Designing a minibinder against a RusA endodeoxyribonuclease

The target is a RusA family crossover junction endodeoxyribonuclease from Nitrospirota, possibly one domain of it. RusA enzymes cut four-way DNA junctions.

Target sequence: MSAQELFLTLPIPPSINHQYATVNGRRILSSKGRHYKTTVAQLIMSTLTSSSLRSVLLENLHTHTLTLSVWFYFTSALRRDIDGGLKIAQDAICNAMEINDNRITTLHLYKAIDKDSPRMECALSIVQSSPLSRQKRKTAQRQSSQPSHFPFHRTRQ

Starting binder, a 75-residue minibinder: NIEADKAFLKLFARMLKKAEGDKEKILFLLEEKKKVKFSVKDLKKYLKKEIKKPSKEVSKILRKFFKKVKKEQKQ

Predicted starting complex, target first:
Amino acid sequence: MSAQELFLTLPIPPSINHQYATVNGRRILSSKGRHYKTTVAQLIMSTLTSSSLRSVLLENLHTHTLTLSVWFYFTSALRRDIDGGLKIAQDAICNAMEINDNRITTLHLYKAIDKDSPRMECALSIVQSSPLSRQKRKTAQRQSSQPSHFPFHRTRQ
Amino acid sequence: NIEADKAFLKLFARMLKKAEGDKEKILFLLEEKKKVKFSVKDLKKYLKKEIKKPSKEVSKILRKFFKKVKKEQKQ
């Protein structure tokens, strides 16, 4: 766990057809959708509780522009739209973290096959933005921007 | 340090407010929070701000939680 990135391993979200239901002519979150969001909130709480960096990470995630990276790991190469579960997962993460999703300015989306462990890996990380006075320290920011090479960024075969 | 954990306490209070009506989620969140030391006074303040009129069930759960936590956090 770093002070600049929240990493989560989540279950694959329910399909679009099962995320919402129509009640009184309105689309509302289904019971499967509500369960998924509860599961995400619980996983976030457990992750933060187990980290000594949680308060610094939370402060960073609430004060910076954000990147969300998502790896879907499916059991097979079936044709699936990888963005079909993205919205509910992003909503669940942002709701639990109390983050407006408009602060996520970059999204990276990947698909891979893992027959033994279907899952969705998510990394919510800061984008180091510099105010004018911080522009004078581009060298330090350049070194810290190497997070795109995070050792726990997993590309599964 | 307790002051360094302020952001986590605020987030936790918001999560509890959102769980108001789901007893199992409230109990899960409270069990997770017990794993780390925190300012009881500060958490009560944030919870009072977020949950202004808790139900009788929620109030009972929170009272039991804080009683147990105060006992466990004594020097």

The site is mostly helical. Target residues Ile44, Met45, Leu48, Leu58, Ala96 and Met97 offer nonpolar surface, accompanied by polar Thr38, Gln42, Ser46, Thr49, Ser55 and Asn95 and charged Arg54 and Glu98. The binder meets it mainly with helices 1 and 2. All structures and changes in binding here are computed, not measured.

Each mutant is made from the running best, initially the starting binder, and compared with it. Mutations always refer to the binder.

Problem 1. Is the predicted effect of F12L beneficial, detrimental or neutral? Solution. Strongly detrimental. Binder Phe12 in helix 1 packs against target Met45, and with leucine the complex cannot be modelled reliably. Methionine often associates well with aromatic rings, so a smaller aliphatic side chain may be a poor substitute.

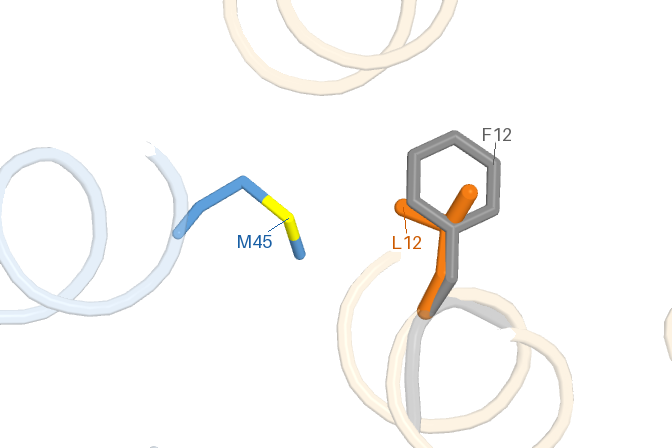
F12L beside target Met45, with the old side chain gray, the new one orange and target residues blue. The close-ups each come from a single predicted structure, whose polar contacts are dashed; the discussion ignores those that don't recur across predictions.

Problem 2. Characterise the expected effect of K18Y on binding. Solution. Very unfavourable. Binder Lys18 in helix 1 donates a hydrogen bond to the backbone of target Asn95 and forms a salt bridge with Glu98. Tyrosine lacks the positive charge and flexible reach, which may explain why the mutant finds no dependable pose.

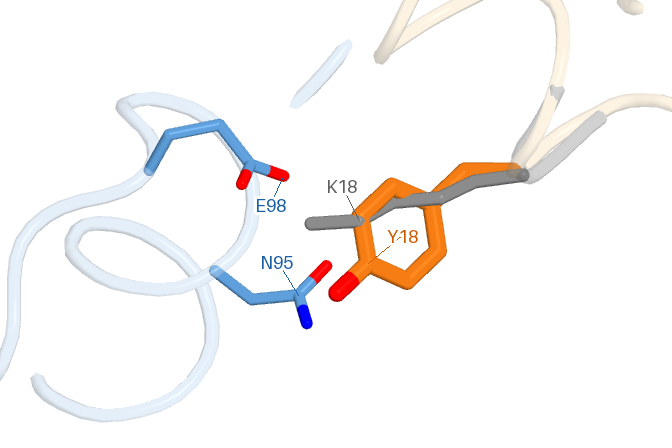
K18Y overlaid on the earlier pose, with target Asn95 and Glu98.

Problem 3. Is K35L predicted to strengthen or weaken binding? Solution. It is predicted to weaken it greatly. Binder Lys35 in helix 2 only grazes target Thr49. The mutant sits differently, with Leu35 making no lasting target contact. So slight an original contact does not explain the loss.

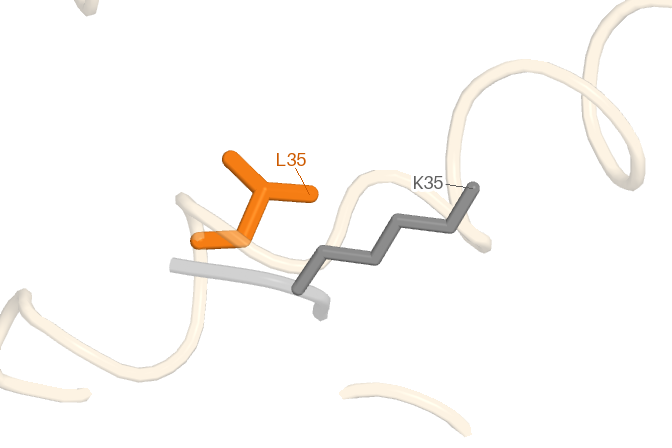
K35L, with the old binder overlaid on the new pose and no target residue near enough to draw.

Problem 4. Is the L11I mutant predicted to bind more strongly? Solution. Yes, and it becomes the running best. Like leucine, binder Ile11 in helix 1 rests against target Leu58, Met97 and Glu98. Elsewhere, binder Phe28 gains contact with target Met45, while binder Met15 loses target Ala96 and Lys18 loses its bonds to target Asn95 and Glu98. Branching nearer the backbone may suit this largely nonpolar patch, though the mixed contact changes leave the cause uncertain.

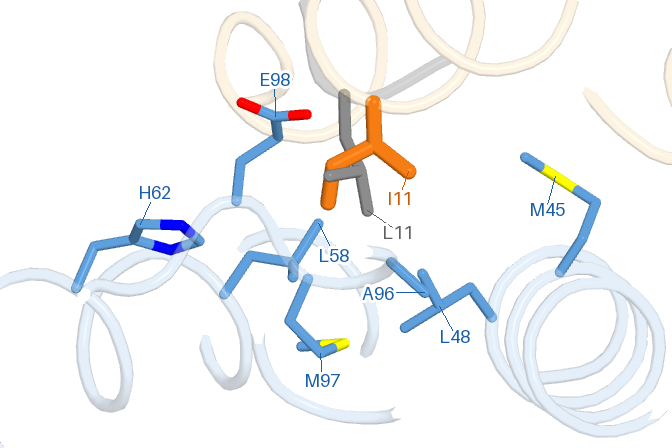
L11I among target residues including Leu48, Leu58, Met97 and Glu98.

Problem 5. Does D5L+R14K strengthen the binder's modelled hold on the target? Solution. No, it becomes much weaker, with no trustworthy pose. In helix 1, binder Asp5 forms a salt bridge with target Arg54 and a hydrogen bond with Ser55, while binder Arg14 packs and pairs with target Glu98. Leucine cannot make aspartate's polar bonds; lysine keeps arginine's charge but has less reach. This mutant cannot separate the effects.

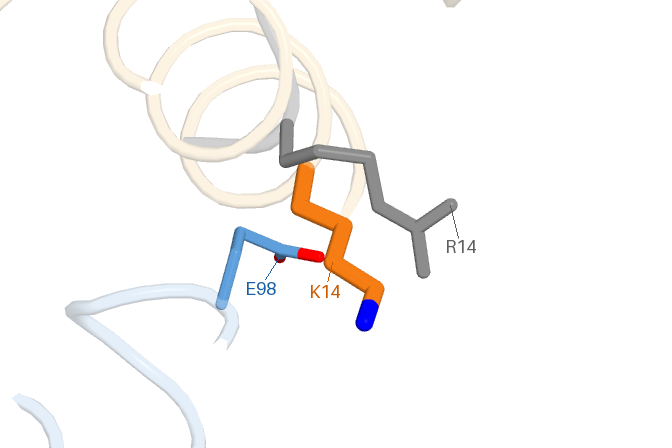
R14K overlaid on the earlier pose, beside target Glu98.

Problem 6. How should E32D rank against the running best in predicted binding? Solution. Far below it. Binder Glu32 in helix 2 lies against target Met45 and Ser46 and hydrogen-bonds to Ser46 and Thr49. Aspartate leaves the pose uncertain despite keeping the charge, perhaps because it is too short for these contacts and less favourable in a helix.

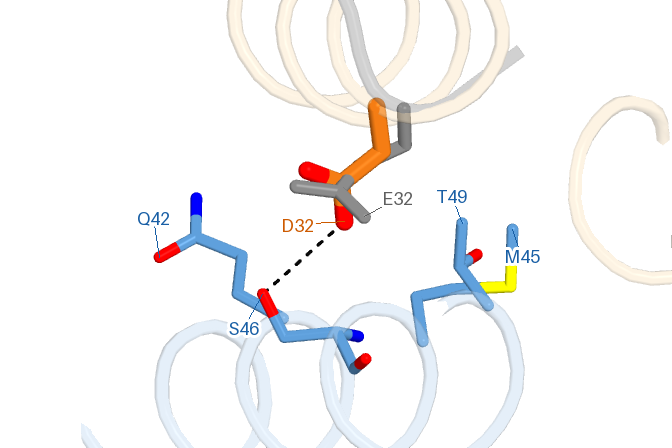
E32D near target Gln42, Met45, Ser46 and Thr49.

Problem 7. Which label fits the prediction for D5L alone: beneficial, detrimental or neutral? Solution. Severely detrimental, with no reliable pose. Removing the carboxylate that binder Asp5 offers to target Arg54 and Ser55 appears sufficient to upset the complex. D5L could therefore account for mutant 5, leaving the effect of R14K unknown.

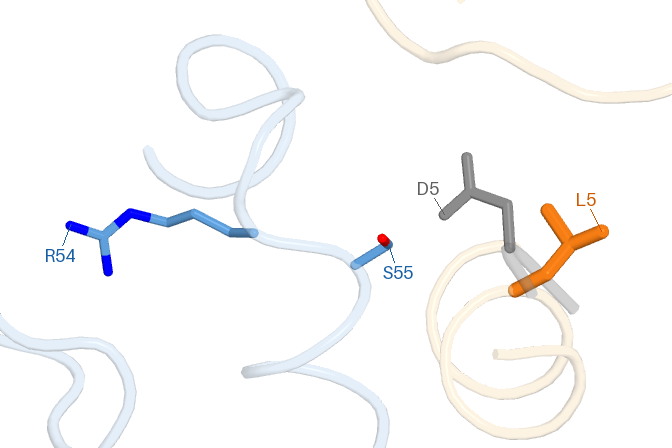
D5L beside target Arg54 and Ser55.

Problem 8. How would you characterise the computed effect of F8W+E32Y on binding? Solution. Highly unfavourable. Binder Phe8 in helix 1 nestles among target Met45, Leu48, Thr49, Arg54 and Leu58, and binder Glu32 engages Met45, Ser46 and Thr49. No convincing pose emerges. Tryptophan may crowd its surroundings, or tyrosine may fail to replace glutamate's bonds; neither is isolated.

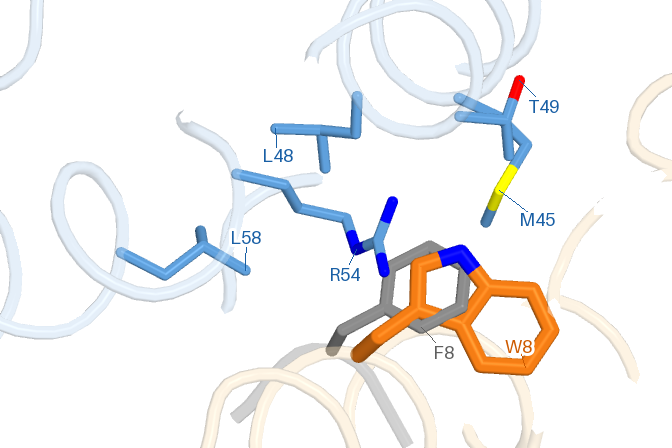
F8W overlaid on the earlier pose, among target Met45, Leu48, Thr49, Arg54 and Leu58.

Problem 9. Should L29P be expected to strengthen or weaken binding? Solution. The prediction is a sharp weakening. Binder Leu29 presses on target Met45 from helix 2. Proline lacks the backbone amide hydrogen that a helix uses, so the absence of a settled pose may reflect helix distortion as well as lost packing.

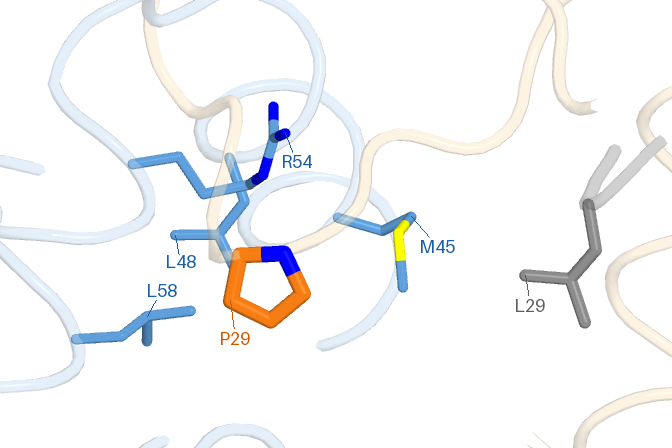
L29P overlaid on the earlier pose, with target Met45, Leu48, Arg54 and Leu58.

Problem 10. With Ile11 now in place, is the F12L mutant predicted to bind more strongly? Solution. No, it appears to bind far more weakly. Binder Phe12 still touches target Met45, and leucine again gives no credible pose. The same result on both backgrounds supports a preference for the ring.

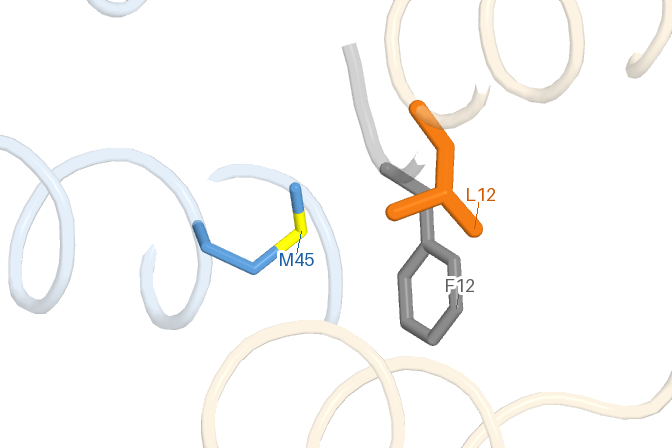
F12L beside target Met45.

Problem 11. Does F8Y strengthen the binder's predicted grip? Solution. Yes, and this mutant becomes the running best. Binder Tyr8 keeps phenylalanine's packing on target Met45, Leu48, Thr49 and Arg54, gives up Leu58, and adds a hydrogen bond to Thr49. A hydroxyl-bearing ring plausibly suits this meeting of nonpolar and polar surface. Binder Met15 also picks up target Ile44 and Ala96, and Lys18 regains the backbone of target Asn95. Meanwhile, binder Ile11, Phe28 and Glu32 lose, respectively, contact with target Glu98, contact with Met45 and the hydrogen bond to Ser46.

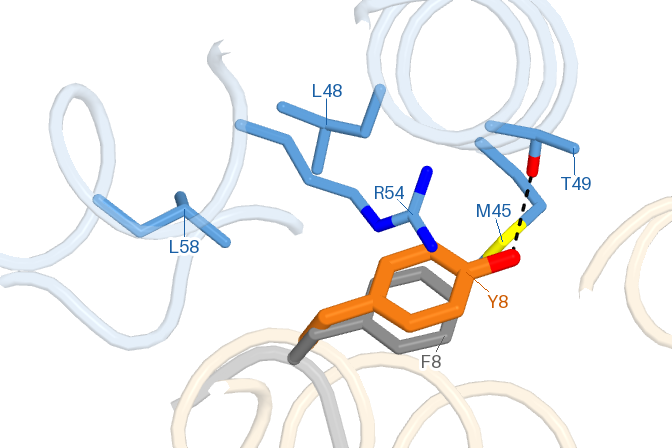
F8Y among target Met45, Leu48, Thr49, Arg54 and Leu58.

Problem 12. Where does R14D+E32W rank against the running best in computed binding? Solution. Far below it, without a dependable pose. Aspartate puts a negative charge where binder Arg14 pairs with the negative target Glu98. Tryptophan adds bulk where binder Glu32 meets target Met45 and Ser46. Repulsion, crowding or both could be responsible.

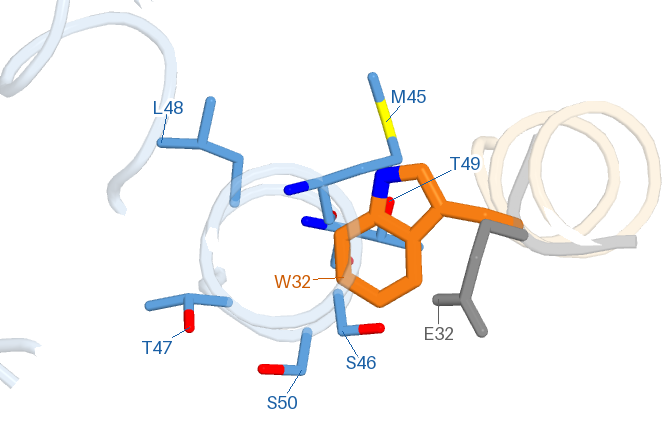
E32W overlaid on the earlier pose, near target Met45, Ser46 and Thr49.

Problem 13. Would the prediction label D22Q beneficial, detrimental or neutral? Solution. Strongly detrimental. Binder Asp22, in a loop, only brushes target Thr38, yet glutamine leaves the pose unresolved. The contacts do not account for this. Aspartate often caps the start of a helix, so an effect on the binder's own fold is possible.

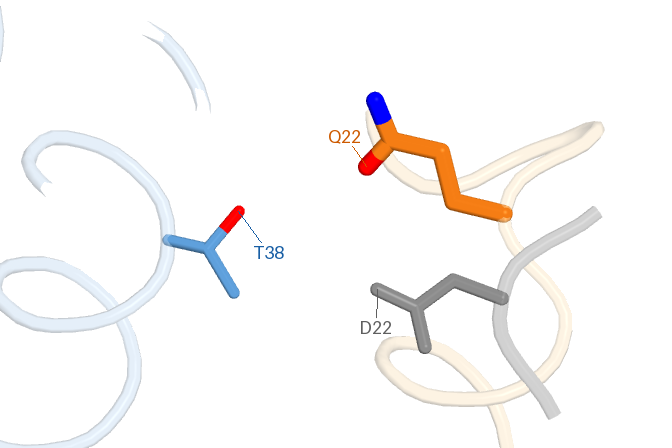
D22Q near target Thr38.

Problem 14. Characterise the modelled effect of F28P on binding. Solution. Very unfavourable, with no reliable placement. Binder Phe28 lays its ring against target Gln42. Proline removes that broad surface and probably disturbs helix 2, as suspected at neighbouring position 29.

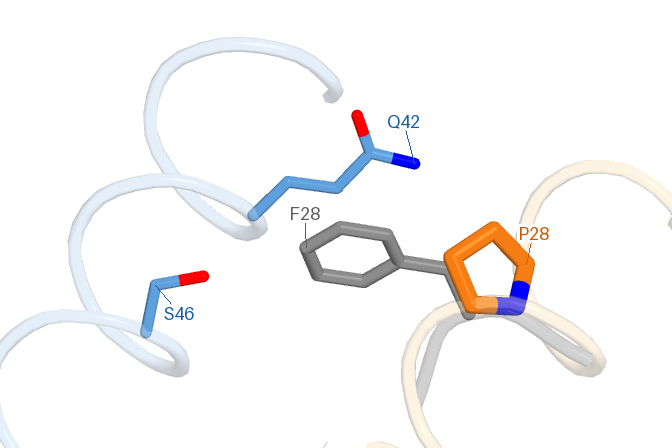
F28P overlaid on the earlier pose, near target Gln42 and Ser46.

Problem 15. Is I11M+L29M predicted to strengthen or weaken binding? Solution. It is predicted to weaken it greatly. Binder Ile11 now fits against target Leu48, Leu58 and Met97, and binder Leu29 against Met45. The mutant has no clear pose although methionine is also nonpolar. Branched shapes may matter here, but neither mutation can be singled out.

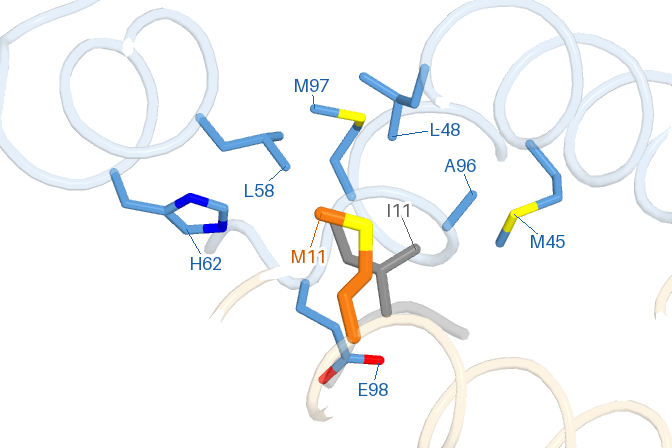
I11M overlaid on the earlier pose, among target residues including Leu48, Leu58 and Met97.

Problem 16. Is the A7V mutant expected to bind more strongly? Solution. No, it appears to bind much more weakly. Binder Ala7 in helix 1 touches target Leu58, and valine yields no trustworthy pose. Valine is less comfortable in a helix and may bring too little new packing to compensate.

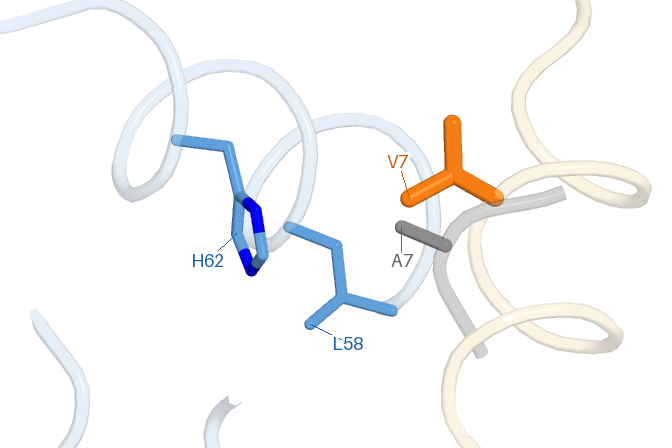
A7V beside target Leu58 and His62.

Problem 17. Does A7I+K25H strengthen the binder's computed hold? Solution. Yes, and the pair is carried into the running best. Binder Ile7 keeps alanine's contact with target Leu58 and also reaches His62. In helix 2, binder His25 keeps lysine's contact with target Thr38 and adds packing and a hydrogen bond with Gln42. Binder Ile11 also regains target Glu98. Isoleucine may reach where valine cannot, and histidine's polar ring may suit glutamine's amide, but the credit cannot be divided.

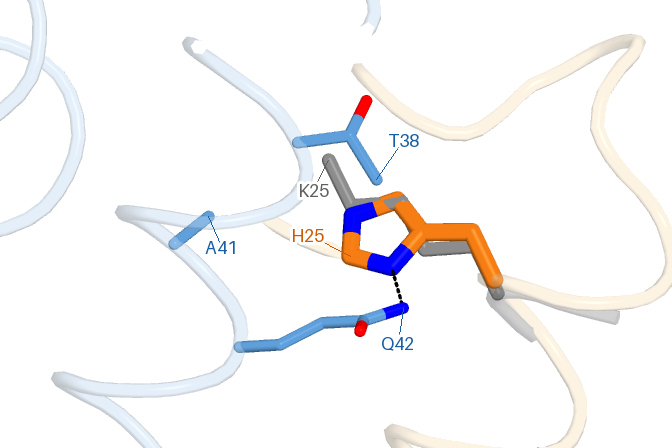
K25H near target Thr38, Ala41 and Gln42.

Problem 18. How should I7V+F28L rank against the running best in predicted binding? Solution. Far below it, with no convincing pose. Valine shortens binder Ile7, which spans target Leu58 and His62, and leucine removes the binder ring lying on target Gln42. Mutant 16 casts suspicion on valine, but F28L may also contribute.

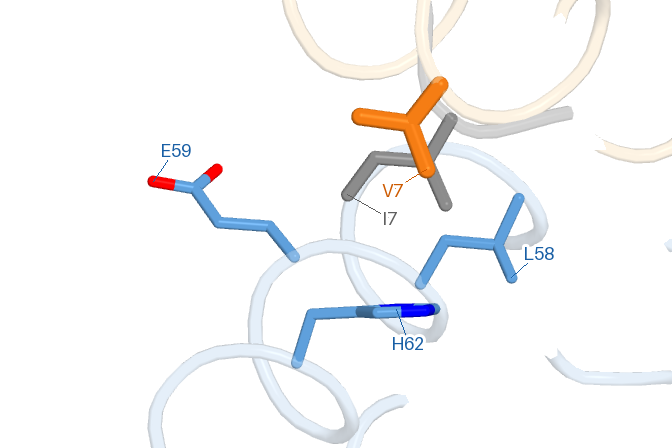
I7V near target Leu58, Glu59 and His62.

The overall best is mutant 17, carrying A7I+F8Y+L11I+K25H. Its interface is modelled with confidence, and its predicted binding is far better than that of the starting binder.

Final sequence: NIEADKIYLKIFARMLKKAEGDKEHILFLLEEKKKVKFSVKDLKKYLKKEIKKPSKEVSKILRKFFKKVKKEQKQ

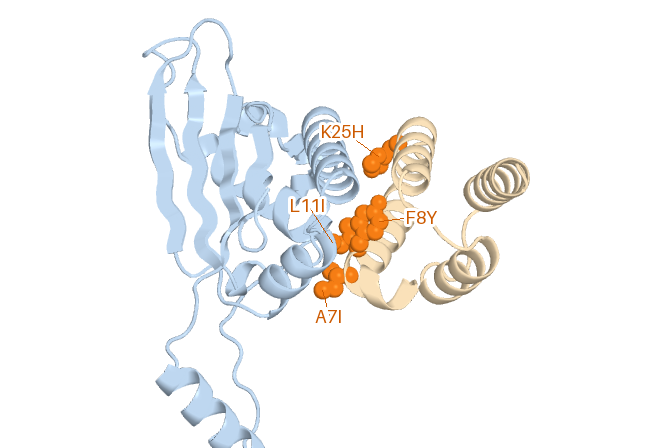
The whole final complex, with the target pale blue, the binder pale orange and side chains that differ from the start as orange spheres.

The predictions favour a closely fitted nonpolar core. Binder Tyr8 covers target Met45, Leu48, Thr49 and Arg54 and hydrogen-bonds to Thr49. Binder Ile11 fits against target Leu48, Leu58 and Met97, while binder Phe12, Met15 and Leu29 gather around target Met45. Position 8 favours tyrosine over phenylalanine, position 11 isoleucine over leucine, and position 12 phenylalanine over leucine.

Around that core, the models favour complementary polar groups: binder Asp5 for target Arg54 and Ser55, positive binder residues at 14 and 18 for target Glu98, and full-length glutamate at binder position 32 beside target Ser46. Binder Ile7 against target Leu58 and His62, and binder His25 against target Gln42, are supported as a pair, with binder Phe28 also resting on Gln42.

The predictions argue against proline in helix 2, valine at position 7, and giving up the charges at 5 and 18. Bulky rings at 32 and methionine at 11 and 29 fare badly too, though only in combinations. Even binder Asp22 and Lys35, with little direct contact, are best left as they are.